Side-chain recognition in a minibinder designed against GreA

The target was the bacterial transcription elongation factor GreA: MKARILKKFEDEIHQLDKELKTELPREILRAREMGDLRENAEYQAAKERQRLVESRISMLQKRVSEISLMNLDKIPHDKVGFGSRVTLKDEQGQTIVYQLVMPEDAAPEQGMISTASPIGRALVNKGEGDEVVVTTPNGKREFGIVKLTTLHDEDGDKA

The starting design was a 63-residue minibinder: SRAYDDELMGMLDRASRAIMQGRLDEARRILEEVERRGSDEGAIKMMLYMLQIKLKVAERARQ

Predicted starting complex, target first:
């Protein structure tokens, strides 16, 4: 089980590294050969993708190191915990997707919320079908958990 | 209490920053204190465990 989770992350690292070392250099060279106007726009887009790929690889490598030391028995199968991806539905029926991450990895605009944040703290140990109440600067908000994907689900347990 | 658990969460945030900055002895002392005080809040227990793992990873990287 742990080996399958690690292999999944390692495979993604492999795919991104391949893109970084083959496809992106070729796209950058092609953009420069197309001339000044295209080099400005297409070159910047390729360089931005390059930075994103490098950042993603770094994050995944760190995750592999951490998972290698984890006791997976401490990670619940059916409750929100570290690395969980949670789909919430608010009172208006709007769907929101969050992933629980450590504070240094938080990017709320991208749906990555800290386990230390008010909503992260409210979500830990909840399961599918549970409701949570979160206090925000604009008042209290209620959500229902409609879907939960845990680290164990990454091991290919999904049908 | 909430104030008690909020203090522990603040300590965990400081430990997280210490690890990121390479101040591993400081992070260890903070994590040991949080563990000694204890909490029933799941988020605190989870974050303590994850930071203990991150600290171990950081310590191994220095070898």
């Amino acid at each position: 089980m742990k080996a399958r989770i690690l292999k999944k992350f390692e495979d993604e690292i492999h795919q991104l590294d391949k893109e970084l070392k083959t496809e992106l250099p070729r796209e950058i060279l092609r953009a420069r050969e197309m001339g000044d106007l295209r080099e400005n726009a297409e070159y910047q887009a390729a360089k931005e993708r390059q930075r994103l790929v490098e950042s993603r690889i770094s994050m995944l490598q760190k995750r592999v190191s951490e998972i290698s030391l984890m006791n997976l028995d401490k990670i619940p199968h059916d409750k929100v915990g570290f690395g969980s991806r949670v789909t919430l539905k608010d009172e208006q029926g709007q769907t929101i997707v969050y992933q629980l991450v450590m504070p240094e990895d938080a990017a709320p605009e991208q749906g990555m919320i800290s386990t230390a944040s008010p909503i992260g703290r409210a979500l830990v140990n909840k399961g599918e079908g549970d409701e949570v109440v979160v206090t925000t600067p604009n008042g209290k908000r209620e959500f229902g958990i409609v879907k939960l994907t845990t680290l164990h689900d990454e091991d290919g347990d999904k049908a | 209490s909430r104030a008690y658990d909020d203090e522990l969460m603040g300590m965990l945030d400081r430990a997280s920053r210490a690890i990121m900055q390479g101040r591993l002895d400081e992070a260890r002392r903070i994590l040991e204190e949080v563990e000694r005080r204890g909490s029933d809040e799941g988020a605190i227990k989870m974050m303590l465990y994850m930071l203990q793992i991150k600290l171990k990873v950081a310590e191994r990287a220095r070898q």

Every structure and binding outcome described here was predicted by computation rather than measured.

The first variant, G42P+M47L, had a positive predicted effect and became the working design. In the binder's third helix, Pro42 rested against target Val124 and Asn125, which glycine had only grazed. Leu47 kept methionine's contact with target Pro103 but not with Ala116, and binder Ile53 gained one with target Met70. Proline's added surface may have helped, although neither mutation was tested alone.

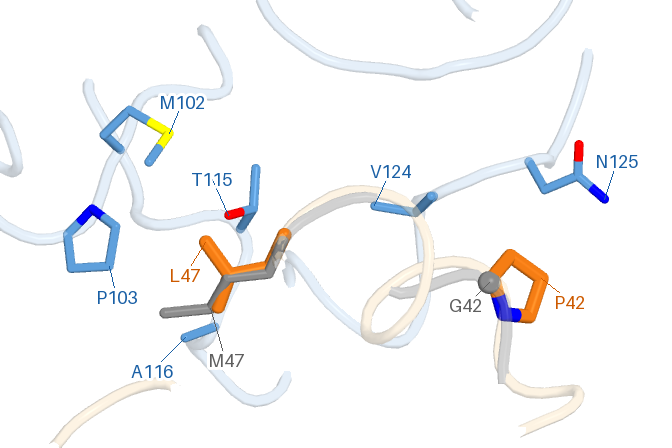
G42P+M47L near target Pro103, Ala116, Val124 and Asn125, with old side chains gray, new ones orange and target residues blue. Here and below, any dashes link polar atoms that lie close in one sampled model; the text follows the consensus of the predictions, so the two can differ.

A43R+R60I was expected to be a far weaker binder. In the third helix, Ala43 had sat against target Arg121 and Val124, while Arg60 had only brushed target Leu69. The variant could not be placed reliably on the target, possibly because a long, positive side chain was ill suited to a site beside Arg121.

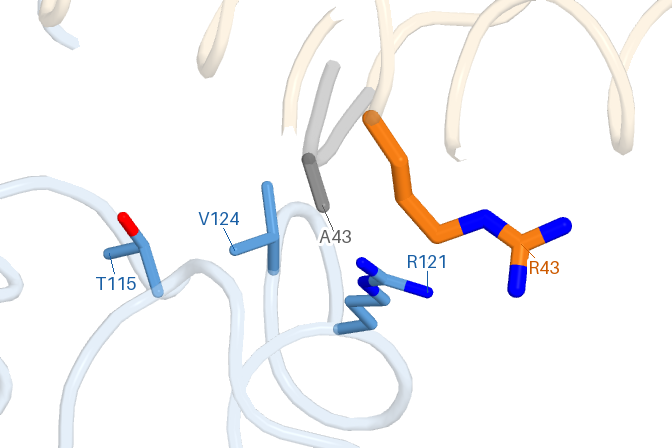
A43R with target Thr115, Arg121 and Val124.

For E41K+A43S, the predicted effect was negative. Glu41, in a binder loop, had formed a salt bridge with target Arg121, whereas lysine found no lasting partner. Ser43 retained alanine's contacts, but binder Asp6 also lost its bridge to Arg121, and packing on target Val124 and Met102 thinned. The charge reversal probably disturbed the pairing around this arginine.

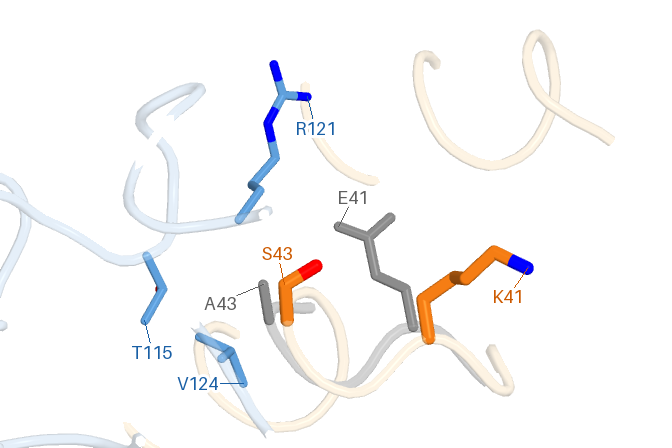
E41K+A43S beside target Thr115, Arg121 and Val124.

L47Y+M50V gave a weaker predicted binder. Tyr47 reached target Met102 and Ala116 as well as Pro103. One helical turn along, Val50 kept target Phe82 and Met102 but lost Met70, and binder Pro42 came away from target Val124. The ring's extra contacts apparently did not offset these losses.

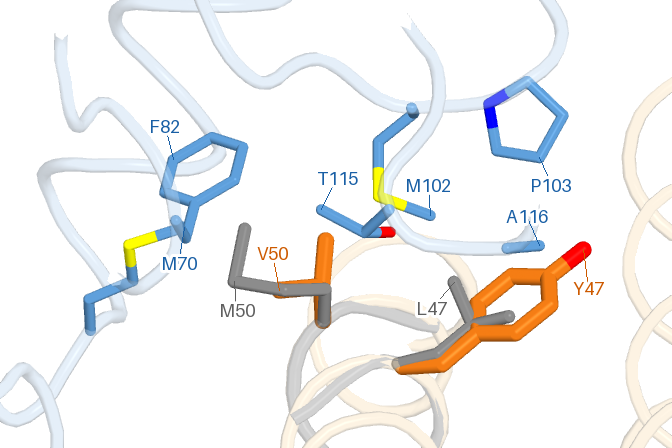
L47Y+M50V among target Met70, Phe82, Met102, Pro103 and Ala116.

The predicted effect of E41L+K56M was negative. Binder Leu41 merely skimmed target Arg121 where glutamate had made a salt bridge, and Pro42 lost its packing on target Val124. Met56, in the third helix, touched target Leu69 as lightly as lysine had, so the missing charge pair seemed the likelier cause.

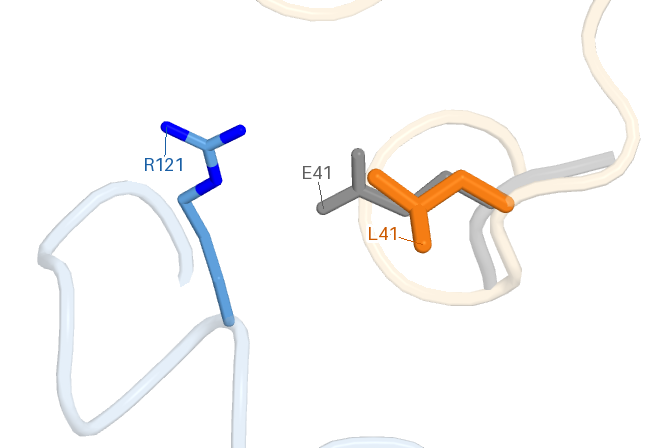
E41L next to target Arg121.

With M46Q+K54R, both in the third helix, the design was expected to bind more weakly. Gln46 exchanged methionine's contact with target Ile75 for Gly81 and Phe82, hydrogen bonding to the latter's backbone. Arg54 kept lysine's salt bridges to target Glu66 and Glu104 and added Asp105, but no longer packed against Glu66. Binder Pro42 also lost target Val124. The new polar contacts may not have repaid the cost of shedding water.

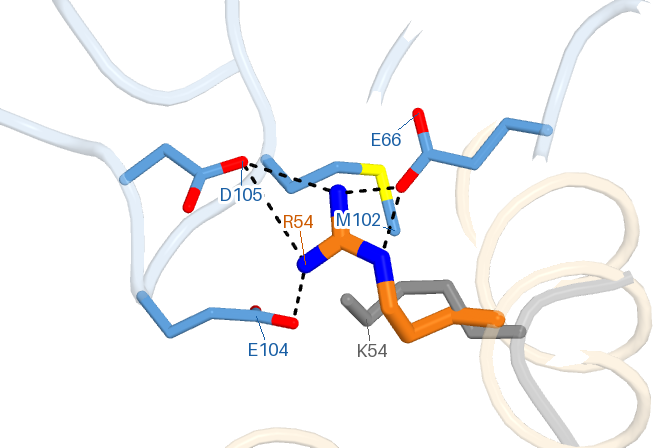
K54R with target Glu66, Met102, Glu104 and Asp105.

M9F+A43G had a strongly negative predicted effect. Phe9, in the binder's first helix, lay against target Ala116 and Arg121 as methionine had. Gly43 gave up alanine's packing, keeping only a faint touch on target Val124. Binder Glu41 lost its salt bridge and Pro42 its Val124 contact, suggesting that the missing methyl group, the added ring or both had unsettled this patch.

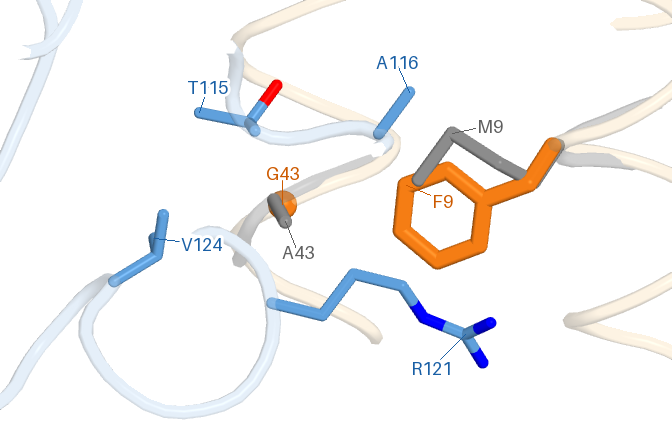
M9F+A43G near target Ala116, Arg121 and Val124.

A weaker binder was predicted for M46V+Y49M. Binder Val46 left target Ile75 and scarcely reached Thr115 and Val124. Tyr49, in the same helix, had leaned on target Lys74 and hydrogen bonded to the backbone of Asn71; methionine, lacking both ring and hydroxyl, made no persistent contact. Binder Lys54 also stopped packing against target Glu66.

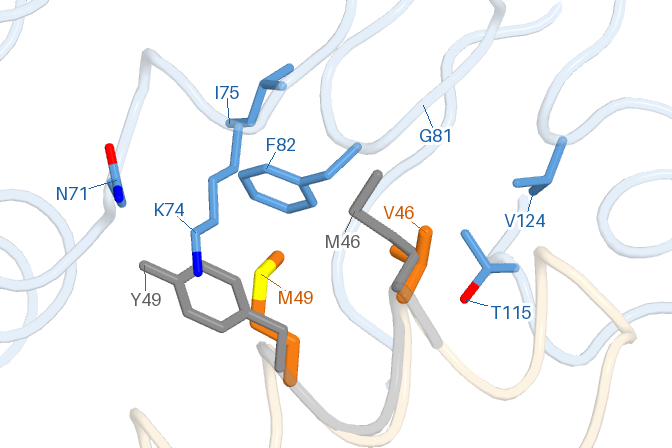
M46V+Y49M with target Asn71, Lys74, Ile75, Thr115 and Val124.

D5A+R60N was negative in its predicted effect. Before and after mutation, binder position 5 in the first helix only grazed target Arg121, as position 60 did target Leu69. Binder Pro42 lost target Val124, but the contacts at the mutated sites did not explain the result.

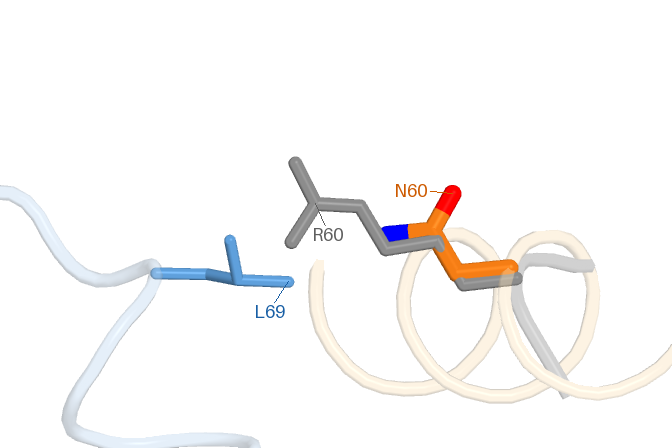
R60N beside target Leu69.

D6L+A43E was expected to bind far more weakly, and no dependable bound arrangement emerged. The mutations removed the first-helix aspartate that had paired with target Arg121 and put a larger, charged group where binder Ala43 had fitted against Arg121 and Val124. Although glutamate complements arginine, it may have been poorly accommodated here.

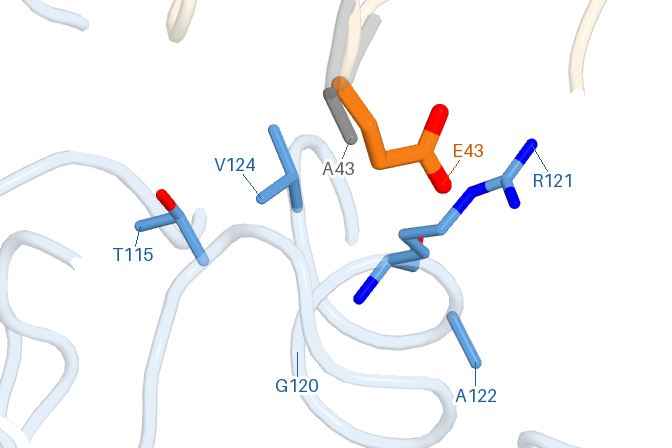
A43E, with the variant laid onto the earlier design's pose, near target Thr115, Gly120, Arg121, Ala122 and Val124.

The prediction for A43F+L47T was a weaker binder. Phe43 kept alanine's partners, while Thr47 traded packing on target Pro103 for a hydrogen bond to Thr115. Binder Glu41 and Pro42 lost target Arg121 and Val124, respectively, perhaps because the bulky ring displaced its neighbours.

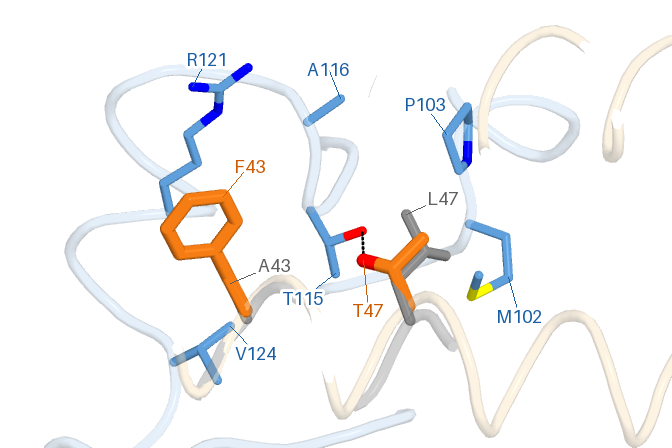
A43F+L47T among target Pro103, Thr115, Arg121 and Val124.

A large negative effect was predicted for D6K+M46V. Binder Lys6 made no stable contact in place of aspartate's salt bridge to target Arg121, and Val46 lay on target Thr115 and Val124 instead of Ile75. Binder Ala43, Leu51 and Lys54 lost packing on target Val124, Met102 and Glu66, respectively. The earlier variant containing M46V had suffered less, hinting at repulsion between Lys6 and Arg121.

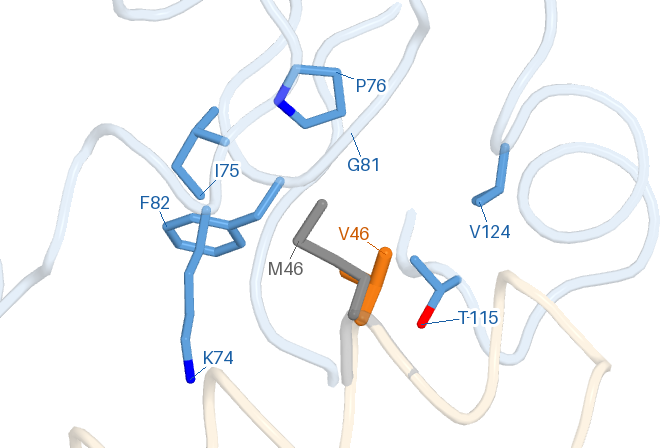
M46V with target Ile75, Phe82, Thr115 and Val124.

D5A+M9E produced a much weaker predicted binder. Ala5 lost a marginal contact with target Arg121. Glu9 formed a salt bridge to that arginine but gave up methionine's packing on it and on Ala116. Binder Glu41 lost its own bridge, and packing on target Val124 and Glu66 diminished. The new acid seemed to replace an existing charge pair while sacrificing nonpolar surface.

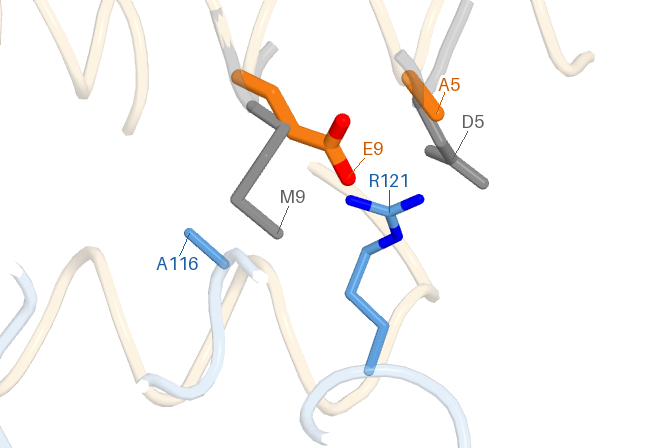
D5A+M9E near target Ala116 and Arg121.

For I53F+K54R, in the third helix, the computed effect was negative. Phe53 kept target Leu69 and Met70, and Arg54 kept target Met102 and the salt bridge to Glu104. Both lost target Glu66, however, which the smaller isoleucine and lysine had engaged through packing and a salt bridge, and this plausibly contributed.

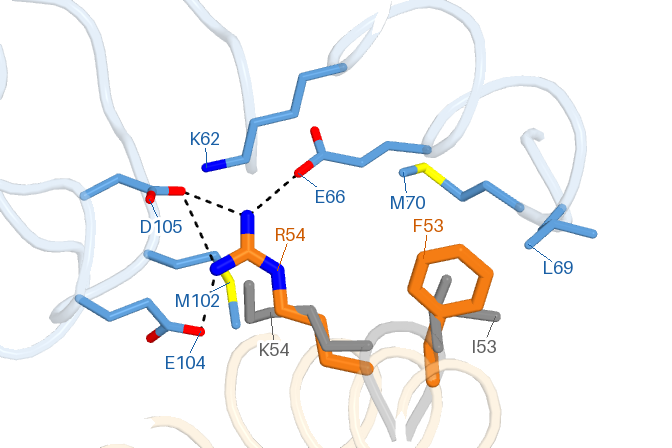
I53F+K54R with target Glu66, Leu69, Met70, Met102 and Glu104.

S16Q+K56L was expected to be a stronger binder and became the working design. In the first helix, Ser16 had hardly reached target Glu104, whereas the longer glutamine rested on Pro103. Binder Leu56 turned lysine's glancing contact with target Leu69 into nonpolar packing. Either addition could have accounted for the gain.

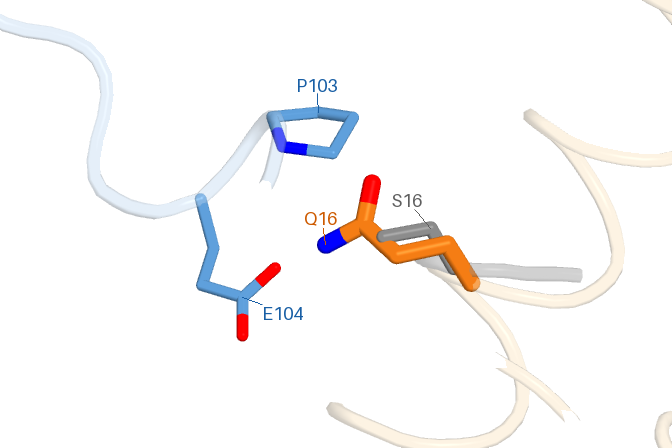
S16Q beside target Pro103 and Glu104.

Against this working design, M46L+L47F had a negative predicted effect. Binder Met46 had by then spanned target Ile75, Pro76 and Phe82; the branched leucine kept Phe82 but exchanged the others for Gly81 and Val124. Phe47 added target Ala116 to Met102 and Pro103, while binder Pro42 lost Val124. As with tyrosine, a ring at position 47 may have gained contacts at its neighbours' expense.

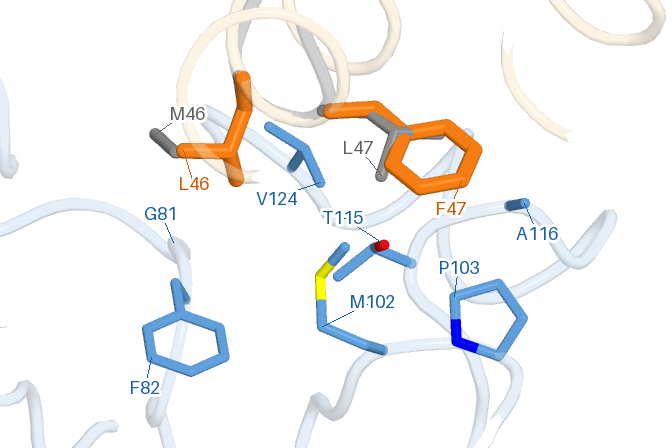
M46L+L47F among target Gly81, Phe82, Met102, Pro103, Ala116 and Val124.

The predicted effect of Q16N+M20D was positive, and both first-helix mutations were kept. Asn16 replaced packing on target Pro103 with a hydrogen bond to Glu104. Asp20 put a like charge near that glutamate, where methionine had packed. Binder Leu47 and Leu51 lost target Met102, and Lys54 no longer lay near the similarly charged target Lys62. The hydrogen bond and that relief may have helped, but these mixed changes did not clearly explain the gain.

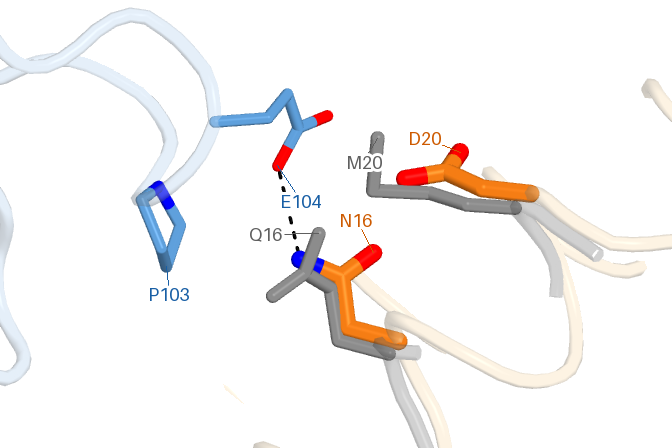
Q16N+M20D next to target Pro103 and Glu104.

The best design overall carried S16N+M20D+G42P+M47L+K56L and was expected to be a far stronger binder than the starting design: SRAYDDELMGMLDRANRAIDQGRLDEARRILEEVERRGSDEPAIKMLLYMLQIKLLVAERARQ

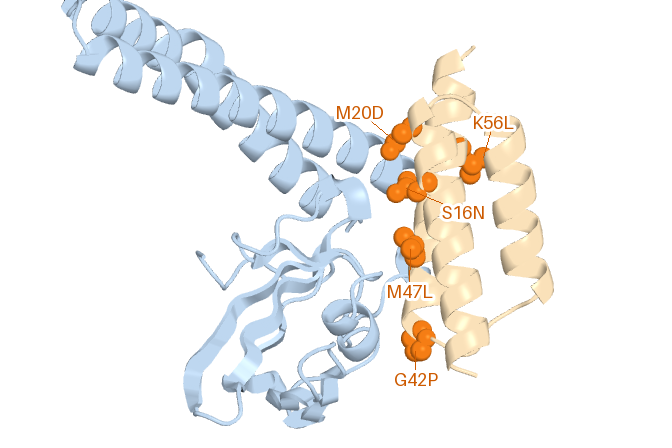
The whole final complex, with the target pale blue, the binder pale orange and side chains that differ from the start as orange spheres.

The predictions favored a binder that surrounded target Arg121 with acids at positions 6 and 41, methionine at 9 and a small alanine at 43, with Pro42 against target Val124 and Asn125. Along the third helix they favored flexible, nonpolar Met46 and Met50 around target Phe82, Leu47 on target Pro103, Tyr49 at target Asn71 and Lys74, and aliphatic Ile53 and Leu56 on target Leu69. Target Glu104 was best met by binder Lys54 and a hydrogen bond donor such as Asn16.

Because mutations came in pairs, each preference remained an inference. With that limit, the predictions argued against removing or reversing the binder's charges at 6 and 41, placing a charge at 9 or 43, otherwise replacing Ala43, exchanging the methionines at 46 and 50 or Tyr49, and introducing aromatic rings at 47 and 53 or arginine at 54.